# Shaping a minibinder for threonylcarbamoyl-AMP synthase

The target is threonylcarbamoyl-AMP synthase from Gammaproteobacteria, an enzyme that makes a precursor for tRNA modification.

Target sequence, possibly a single domain: MLQLSSTQVTPVIAQGGVIAYPTEAVYGLGCDPDNDQAIEKLLAVKQRPWQKGLILVASSFEQLLPYVDVAQLTQAQLDFAHSKWPGPFTFVMPVKSHVSNKLRGEFDSIAVRVSAHPIVRELCDSLNKPLVSTSANLAGQDPVLTSRQILTDFADKIDALVLGDLGQQAQPSTIIDARSGLVLRNGQ

Starting binder, 64 residues: MSERERIMEEVRRFARENMGVDADEIDSPAVAMEFMRAFVMQSGDEKAEELLRELYQLFAYDDN

The predicted pose of the binder on its target:
Amino acid sequence: MLQLSSTQVTPVIAQGGVIAYPTEAVYGLGCDPDNDQAIEKLLAVKQRPWQKGLILVASSFEQLLPYVDVAQLTQAQLDFAHSKWPGPFTFVMPVKSHVSNKLRGEFDSIAVRVSAHPIVRELCDSLNKPLVSTSANLAGQDPVLTSRQILTDFADKIDALVLGDLGQQAQPSTIIDARSGLVLRNGQ
Amino acid sequence: MSERERIMEEVRRFARENMGVDADEIDSPAVAMEFMRAFVMQSGDEKAEELLRELYQLFAYDDN
């Protein structure tokens, strides 16, 4: 696999490549959320059922507007999400009808985050769109925490590793249901 | 029975007993989540909150 900076990797993603990149707590796998074949490749690498859905990470909420059905959210629900972002908080929001089942899973929702991580923000800014995000692990294994382990575990399985450091979070993001405000997973 | 089957049966029972909803109306995890979310929003019921959280953990986004 190629080892590239956040700005050098953009063509790989645009061509439907699957990448590993540092996130807040663990390495993530990602691809273009608008490329169904790239998403299928990512799911196959992980042996992950599409029914579970995937997270989208972005550098701004504006990048998420093509995927989130904001008409189903109140201003108070939106204000609450924006009070946490940018930050290690993932919100489960209503999804627009055209969004692929491989992103949304079997649900009428999509999990989204506006990340504060510099590498994630650089990737999304360079693409001018969100990036698919899932933990970088093979089925039944713990998420990968080092670039060396990415190069070992995902050799010949993915297209690139993005150079950079993990963030300072000890835990994966907090997950909140945007409509009810219920904390579904506490990352703190 | 599996954890996924157990939670679906618990949700169906809860919905029947507290919402008057037939078990046949709750035919998928997505529908189960919709009913539990609606009941949480209406009542703040602690059991419905626990069921919604458990549905999410067993069926949905388990990533970073």

The target's site includes a loop spanning Glu106 to Asp108, a stretch from Ile175 to Arg185, and a largely polar pocket around Thr23, Arg113 and Ser133 to Ser135, with Arg48 and Lys52 nearby. The binder's second and third helices meet the loop and the stretch, while its tail, residues 61 to 64, reaches toward the pocket.

All structures and outcomes here are computed predictions, and experiments might tell a different story. Each design adds binder mutations to the template, meaning the best design so far, and is compared with it.

## The tail and the polar pocket

Q: What do p.Glu49Asp in helix 3 and p.Asn64Ser at the tail's tip do?

A: The design ranks far worse. Both side chains get shorter. Asp49 loses hold of target Leu182, and Ser64 only grazes the pocket where Asn64 hydrogen-bonds to target Arg113, Ser133 and Ser173. Lost reach at either position could be responsible.

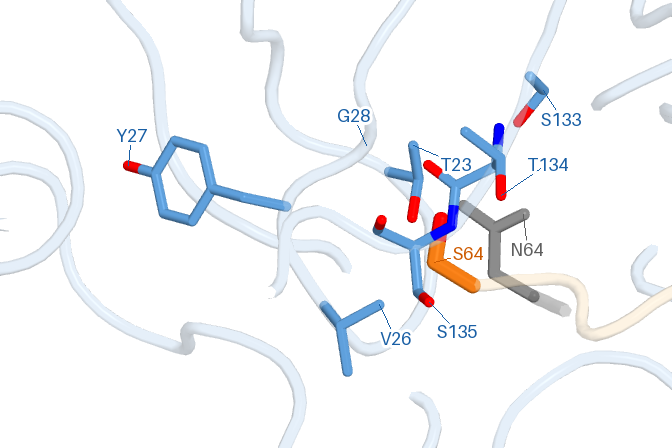
The p.Asn64Ser mutation, with the old side chain gray, the new one orange, and target residues including Thr23, Ser133 and Thr134 blue. Here and below, any dashes link polar atoms that lie close in one sampled model; only those that persist from model to model count as bonds in the text.

Q: How does p.Glu49Thr fare with the tail mutation p.Asp63Trp?

A: The pair is predicted to be strongly deleterious. Thr49 still touches target Leu182. Trp63 finds target Ile175 but gives up the aspartate's salt bridges to Lys46 and Arg48 and its hydrogen bonds to Thr134 and Ser135. A bulky ring probably suits this polar spot poorly.

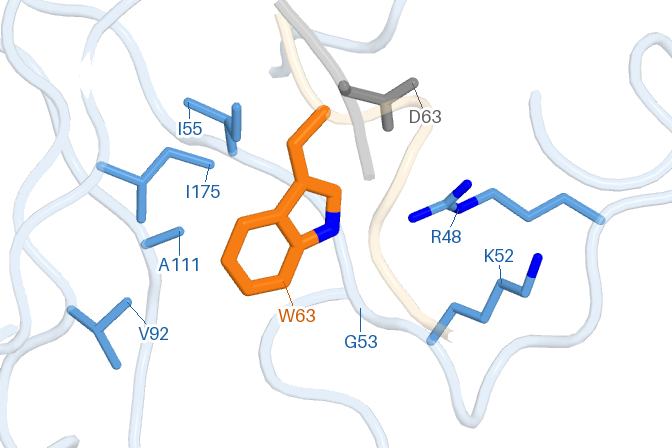
The p.Asp63Trp mutation among target Arg48, Ile55 and Ile175.

Q: What about p.Tyr56Val in helix 3 with p.Tyr61Thr and p.Asp62Trp in the tail?

A: This design ranks worse. Val56 keeps target Leu184 but loses Val92, and Thr61 abandons the tyrosine's seat against target Leu54, Val92 and Ala111. Trp62 moves onto that hydrophobic surface, perhaps partly compensating, at the cost of salt bridges to target Arg48 and Lys52.

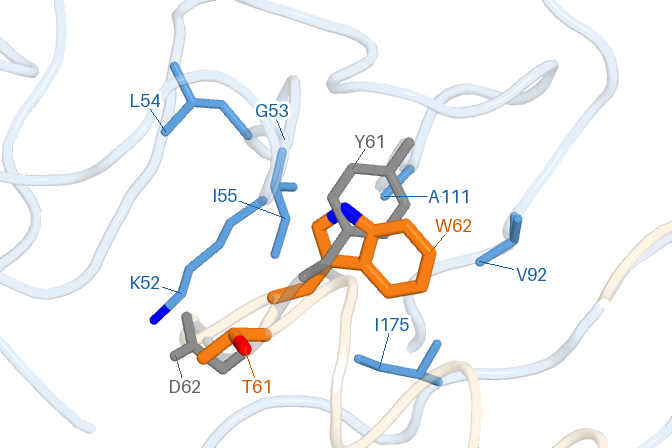
The p.Asp62Trp and p.Tyr61Thr mutations with target Lys52, Leu54, Val92 and Ala111.

Q: What follows from p.Ala30Val and p.Met41Gln in helix 2, plus p.Asp62Glu?

A: The combination is computed to be highly unfavorable. Val30 adds contact with target Glu106, and Gln41 a hydrogen bond to the backbone of target Arg179. Glu62 keeps the salt bridge to target Lys52 but loses the one to Arg48, so the acid's length may matter as well as its charge.

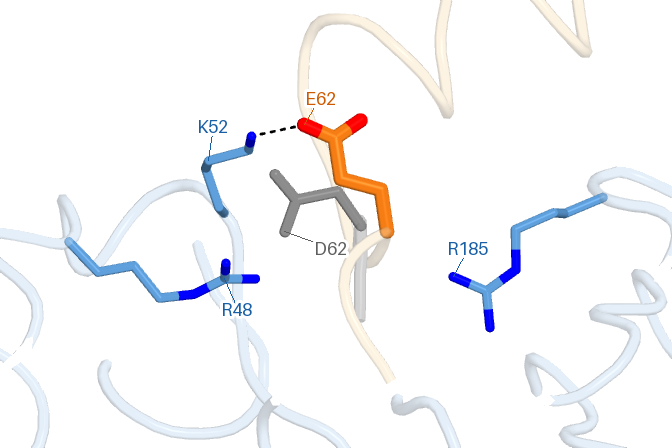
The p.Asp62Glu mutation beside target Arg48, Lys52 and Arg185.

Q: How do p.Arg4Gln in helix 1, p.Glu49Trp and p.Asn64Ala perform together?

A: They rank far worse. Gln4 removes a positive charge near target Lys52, and Trp49 adds a hydrogen bond to the backbone of target Val183. Ala64, however, loses the asparagine's pocket bonds and merely brushes target Pro143, which plausibly outweighs those gains.

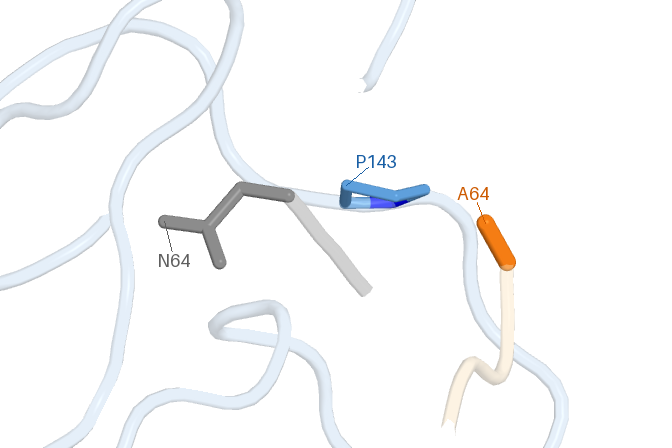
The p.Asn64Ala mutation near target Pro143, with the old binder overlaid on the new pose.

Q: What happens with p.Ala30Asn and p.Glu34Asn in helix 2, plus p.Asn64Gln?

A: The design ranks better and becomes the template. Asn30 hydrogen-bonds to the backbone of target Asp108, and Asn34 replaces a like-charge encounter with that aspartate by a hydrogen bond. The longer Gln64 keeps bonds to target Arg113, Ser133 and Ser173 while adding Thr23 and Arg185. Any of these mutations could contribute, and all carry forward.

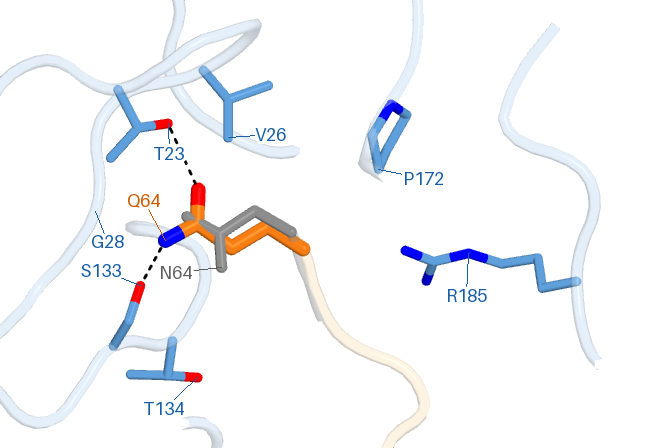
The p.Asn64Gln mutation with target Thr23, Val26, Ser133 and Arg185.

## Around the target's Phe107 loop

Q: What is the effect of p.Arg53Ile in helix 3 with p.Tyr61Gly?

A: It is predicted to be roughly neutral, so the template stays. Ile53 still lies against target Leu182 and Leu184 but loses the hydrogen bond to Val183. Gly61 sheds the ring's broad packing and bonds through its backbone to target Arg48. New contacts elsewhere, such as binder Tyr56 with target Ile175, may offset the losses.

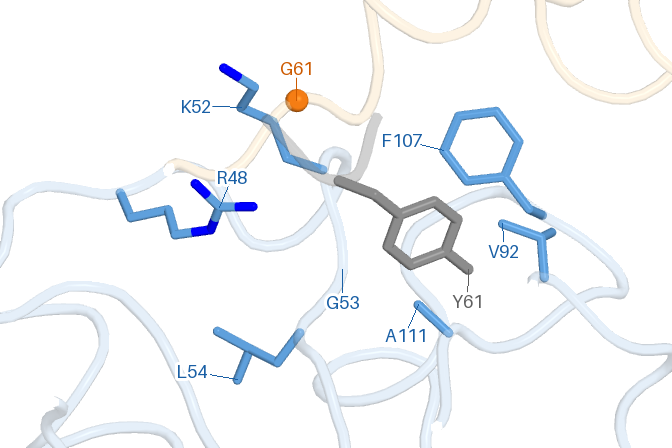
The p.Tyr61Gly mutation among target Arg48, Val92, Phe107 and Ala111.

Q: Where do p.Asn30Arg and the helix 3 mutations p.Arg53Lys and p.Phe59Leu lead?

A: They lead to a far worse ranking. Arg30 and Lys53 lose hydrogen bonds to the target backbone at Asp108 and Val183, respectively, and Leu59 scarcely reaches target Phe107, which Phe59 rests against. Since the Val183 bond is also absent from the preceding neutral design, positions 30 and 59 are likelier causes.

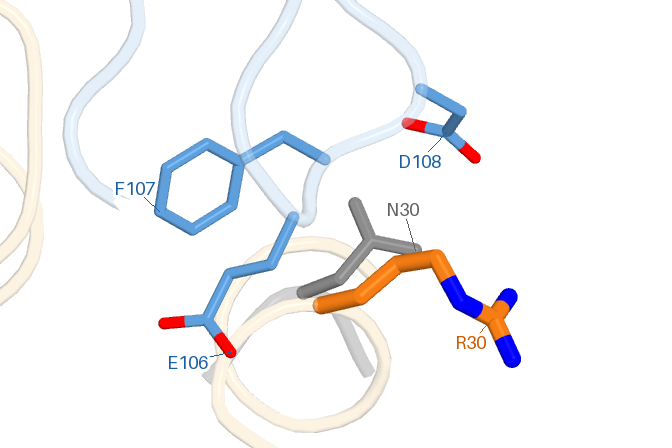
The p.Asn30Arg mutation beside target Glu106, Phe107 and Asp108.

Q: What about combining p.Glu49Asp, p.Phe59Val and p.Tyr61Ser?

A: This is computed to be very unfavorable. In the template, Glu49 touches target Leu182, and both aromatic residues touch target Phe107. The new design cannot be placed reliably on the target, so its contacts offer no explanation.

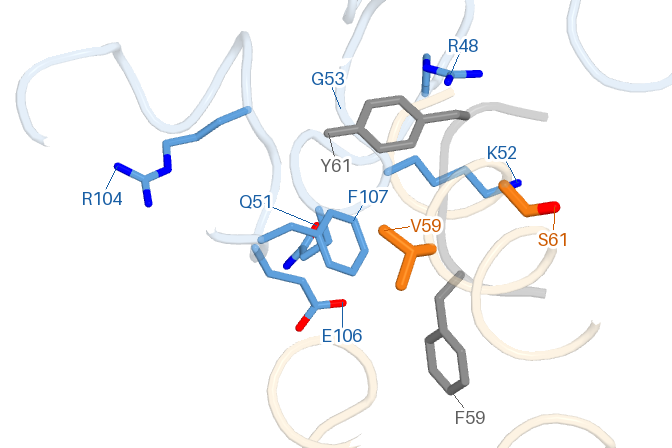
The p.Tyr61Ser and p.Phe59Val mutations, overlaid on the template's pose, with target Lys52, Arg104 and Phe107.

## Helix 3 and the adjoining tail

Q: How does p.Ala60Met, at the end of helix 3, fare with p.Asp63Gly?

A: The pair is predicted to be beneficial, and both join the template. Met60 offers target Phe107 a larger hydrophobic side chain. Gly63 gives up salt bridges to target Lys46 and Arg48 and bonds through its backbone to Ser135. Binder Asp62 now engages target Thr134, Ser135 and Arg185, former partners of Asp63. Glycine's flexibility may permit that rearrangement, though neither mutation is tested alone.

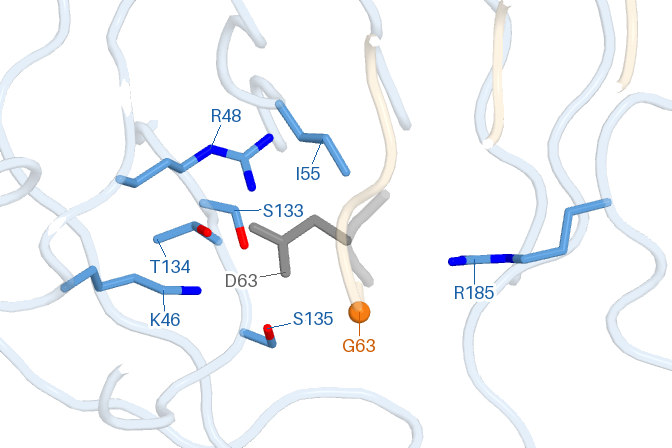
The p.Asp63Gly mutation with target Lys46, Arg48, Thr134 and Ser135.

Q: What do p.Tyr56Asp and p.Phe59Tyr do?

A: Together they rank far worse. Position 59 only skims the target with either ring. Asp56 keeps target Leu184 but loses Ile175, and placing a charge on this hydrophobic patch is probably costly. Binder Asp62 also loses packing against target Arg48 and Ile55.

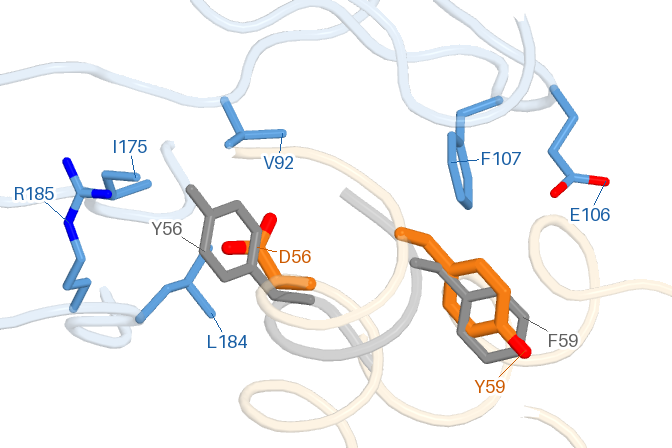
The p.Phe59Tyr and p.Tyr56Asp mutations with target Phe107, Ile175 and Leu184.

Q: What comes of p.Met41His with p.Gln64Trp?

A: The result is computed to be unfavorable. His41 touches target Ser180 but no longer Arg179. Trp64 keeps its backbone bonds to target Arg113 and Ser173 and gains contact with Ala25, Val26 and Pro172, yet loses the hydrogen bonds to Thr23 and Ser133. Bulk may be an incomplete substitute for polar pairing.

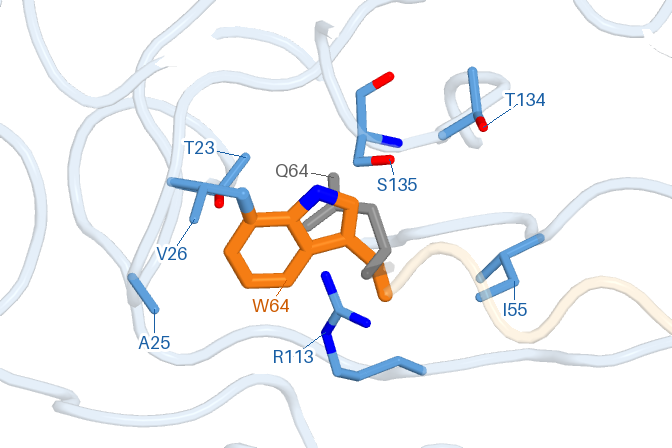
The p.Gln64Trp mutation among target Thr23, Ala25, Val26 and Arg113.

Q: How do p.Pro29Ile and p.Asn34Ala in helix 2 perform with p.Tyr56Ile?

A: They are predicted to be strongly deleterious. Ile29 retains target Phe107 but loses Glu106, Ala34 drops the hydrogen bond to target Asp108, and Ile56 trades target Ile175 for the charged Asp177. Hydrophobicity alone may not suffice at position 56, although the helix 2 losses could matter as much.

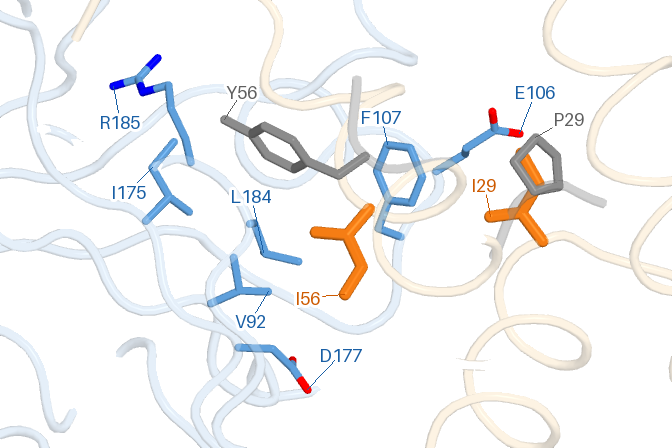
The p.Tyr56Ile and p.Pro29Ile mutations with target Phe107, Ile175, Asp177 and Leu184.

Q: What about p.Leu52Val and p.Tyr56Met in helix 3, plus p.Asp62Leu?

A: The design ranks far worse, and its pose shifts. Val52 loses target Leu184, while Met56 exchanges target Ile175 for Val92. Leu62 touches target Ile175 in place of the aspartate's polar network with Arg48, Thr134, Ser135 and Arg185. Binder Gly63 and Gln64 lose hydrogen bonds too, suggesting that the tail is unsettled.

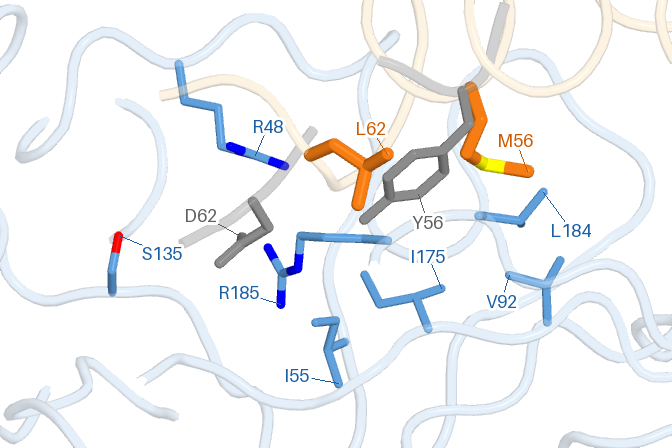
The p.Asp62Leu and p.Tyr56Met mutations with target Arg48, Val92, Ile175 and Leu184.

## The face of helix 2

Q: What happens with p.Pro29Asn, p.Asn30Tyr and p.Asn34His?

A: The set is computed to be highly unfavorable. Asn29 hydrogen-bonds to target Glu106 but lacks the proline's packing. Tyr30 leans on target Phe107 and Asp108 without the backbone bond, and His34 finds no lasting partner. Losing the hydrogen bonds to target Asp108 is a plausible cause.

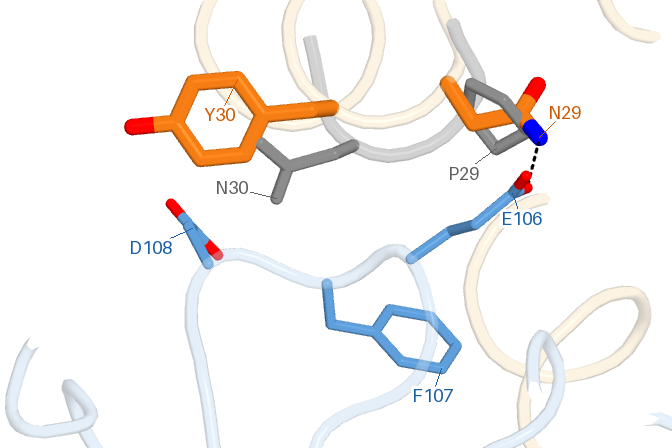
The p.Asn30Tyr and p.Pro29Asn mutations beside target Glu106, Phe107 and Asp108.

Q: How does p.Asn30His fare with p.Met41Ser?

A: This pair ranks far worse. His30 touches target Glu106 and Phe107 but misses the bond to Asp108, and the short Ser41 hardly reaches target Arg179 and Ser180. Either loss may count, as may binder Asp62 losing its hydrogen bond to target Thr134.

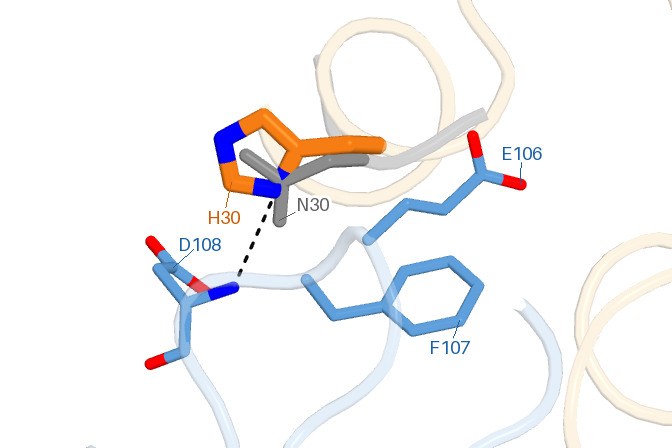
The p.Asn30His mutation beside target Glu106, Phe107 and Asp108.

## The whole interface

The best design carries p.Ala30Asn, p.Glu34Asn, p.Ala60Met, p.Asp63Gly and p.Asn64Gln. It ranks far better than the starting binder, and its interface is predicted with confidence.

Its sequence: MSERERIMEEVRRFARENMGVDADEIDSPNVAMNFMRAFVMQSGDEKAEELLRELYQLFMYDGQ

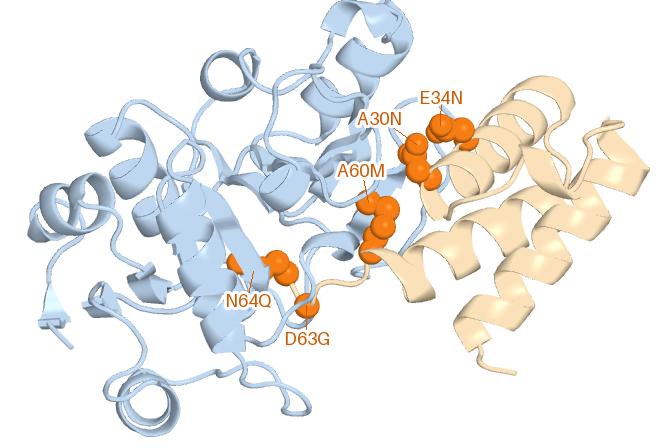
The final complex, with the target pale blue, the binder pale orange, and side chains that differ from the start as orange spheres.

Because every design combines mutations, preferences at single positions are inferences. In the binder's tail, the predictions favor a short acid at 62 for target Arg48 and Thr134, glycine at 63, and glutamine at 64 to reach target Thr23 and Ser133. Binder Tyr61 appears replaceable in at least one setting.

On helix 2, they favor neutral amides at 30 and 34 facing target Asp108, and methionine at 41 against target Arg179 and Ser180. Binder Pro29, Met33 and Met60 gather around target Phe107, and binder Arg37 pairs with target Asp177, though Met33 and Arg37 are never varied. On helix 3, they favor keeping Glu49, Leu52 and the aromatic Tyr56 along the target's Leu182, Leu184 and Ile175.

The predictions disfavor short side chains or tryptophan at binder position 64, bulky hydrophobic residues at 62 or 63, replacements for Tyr56, and mutations that give up the hydrogen bonds to target Asp108.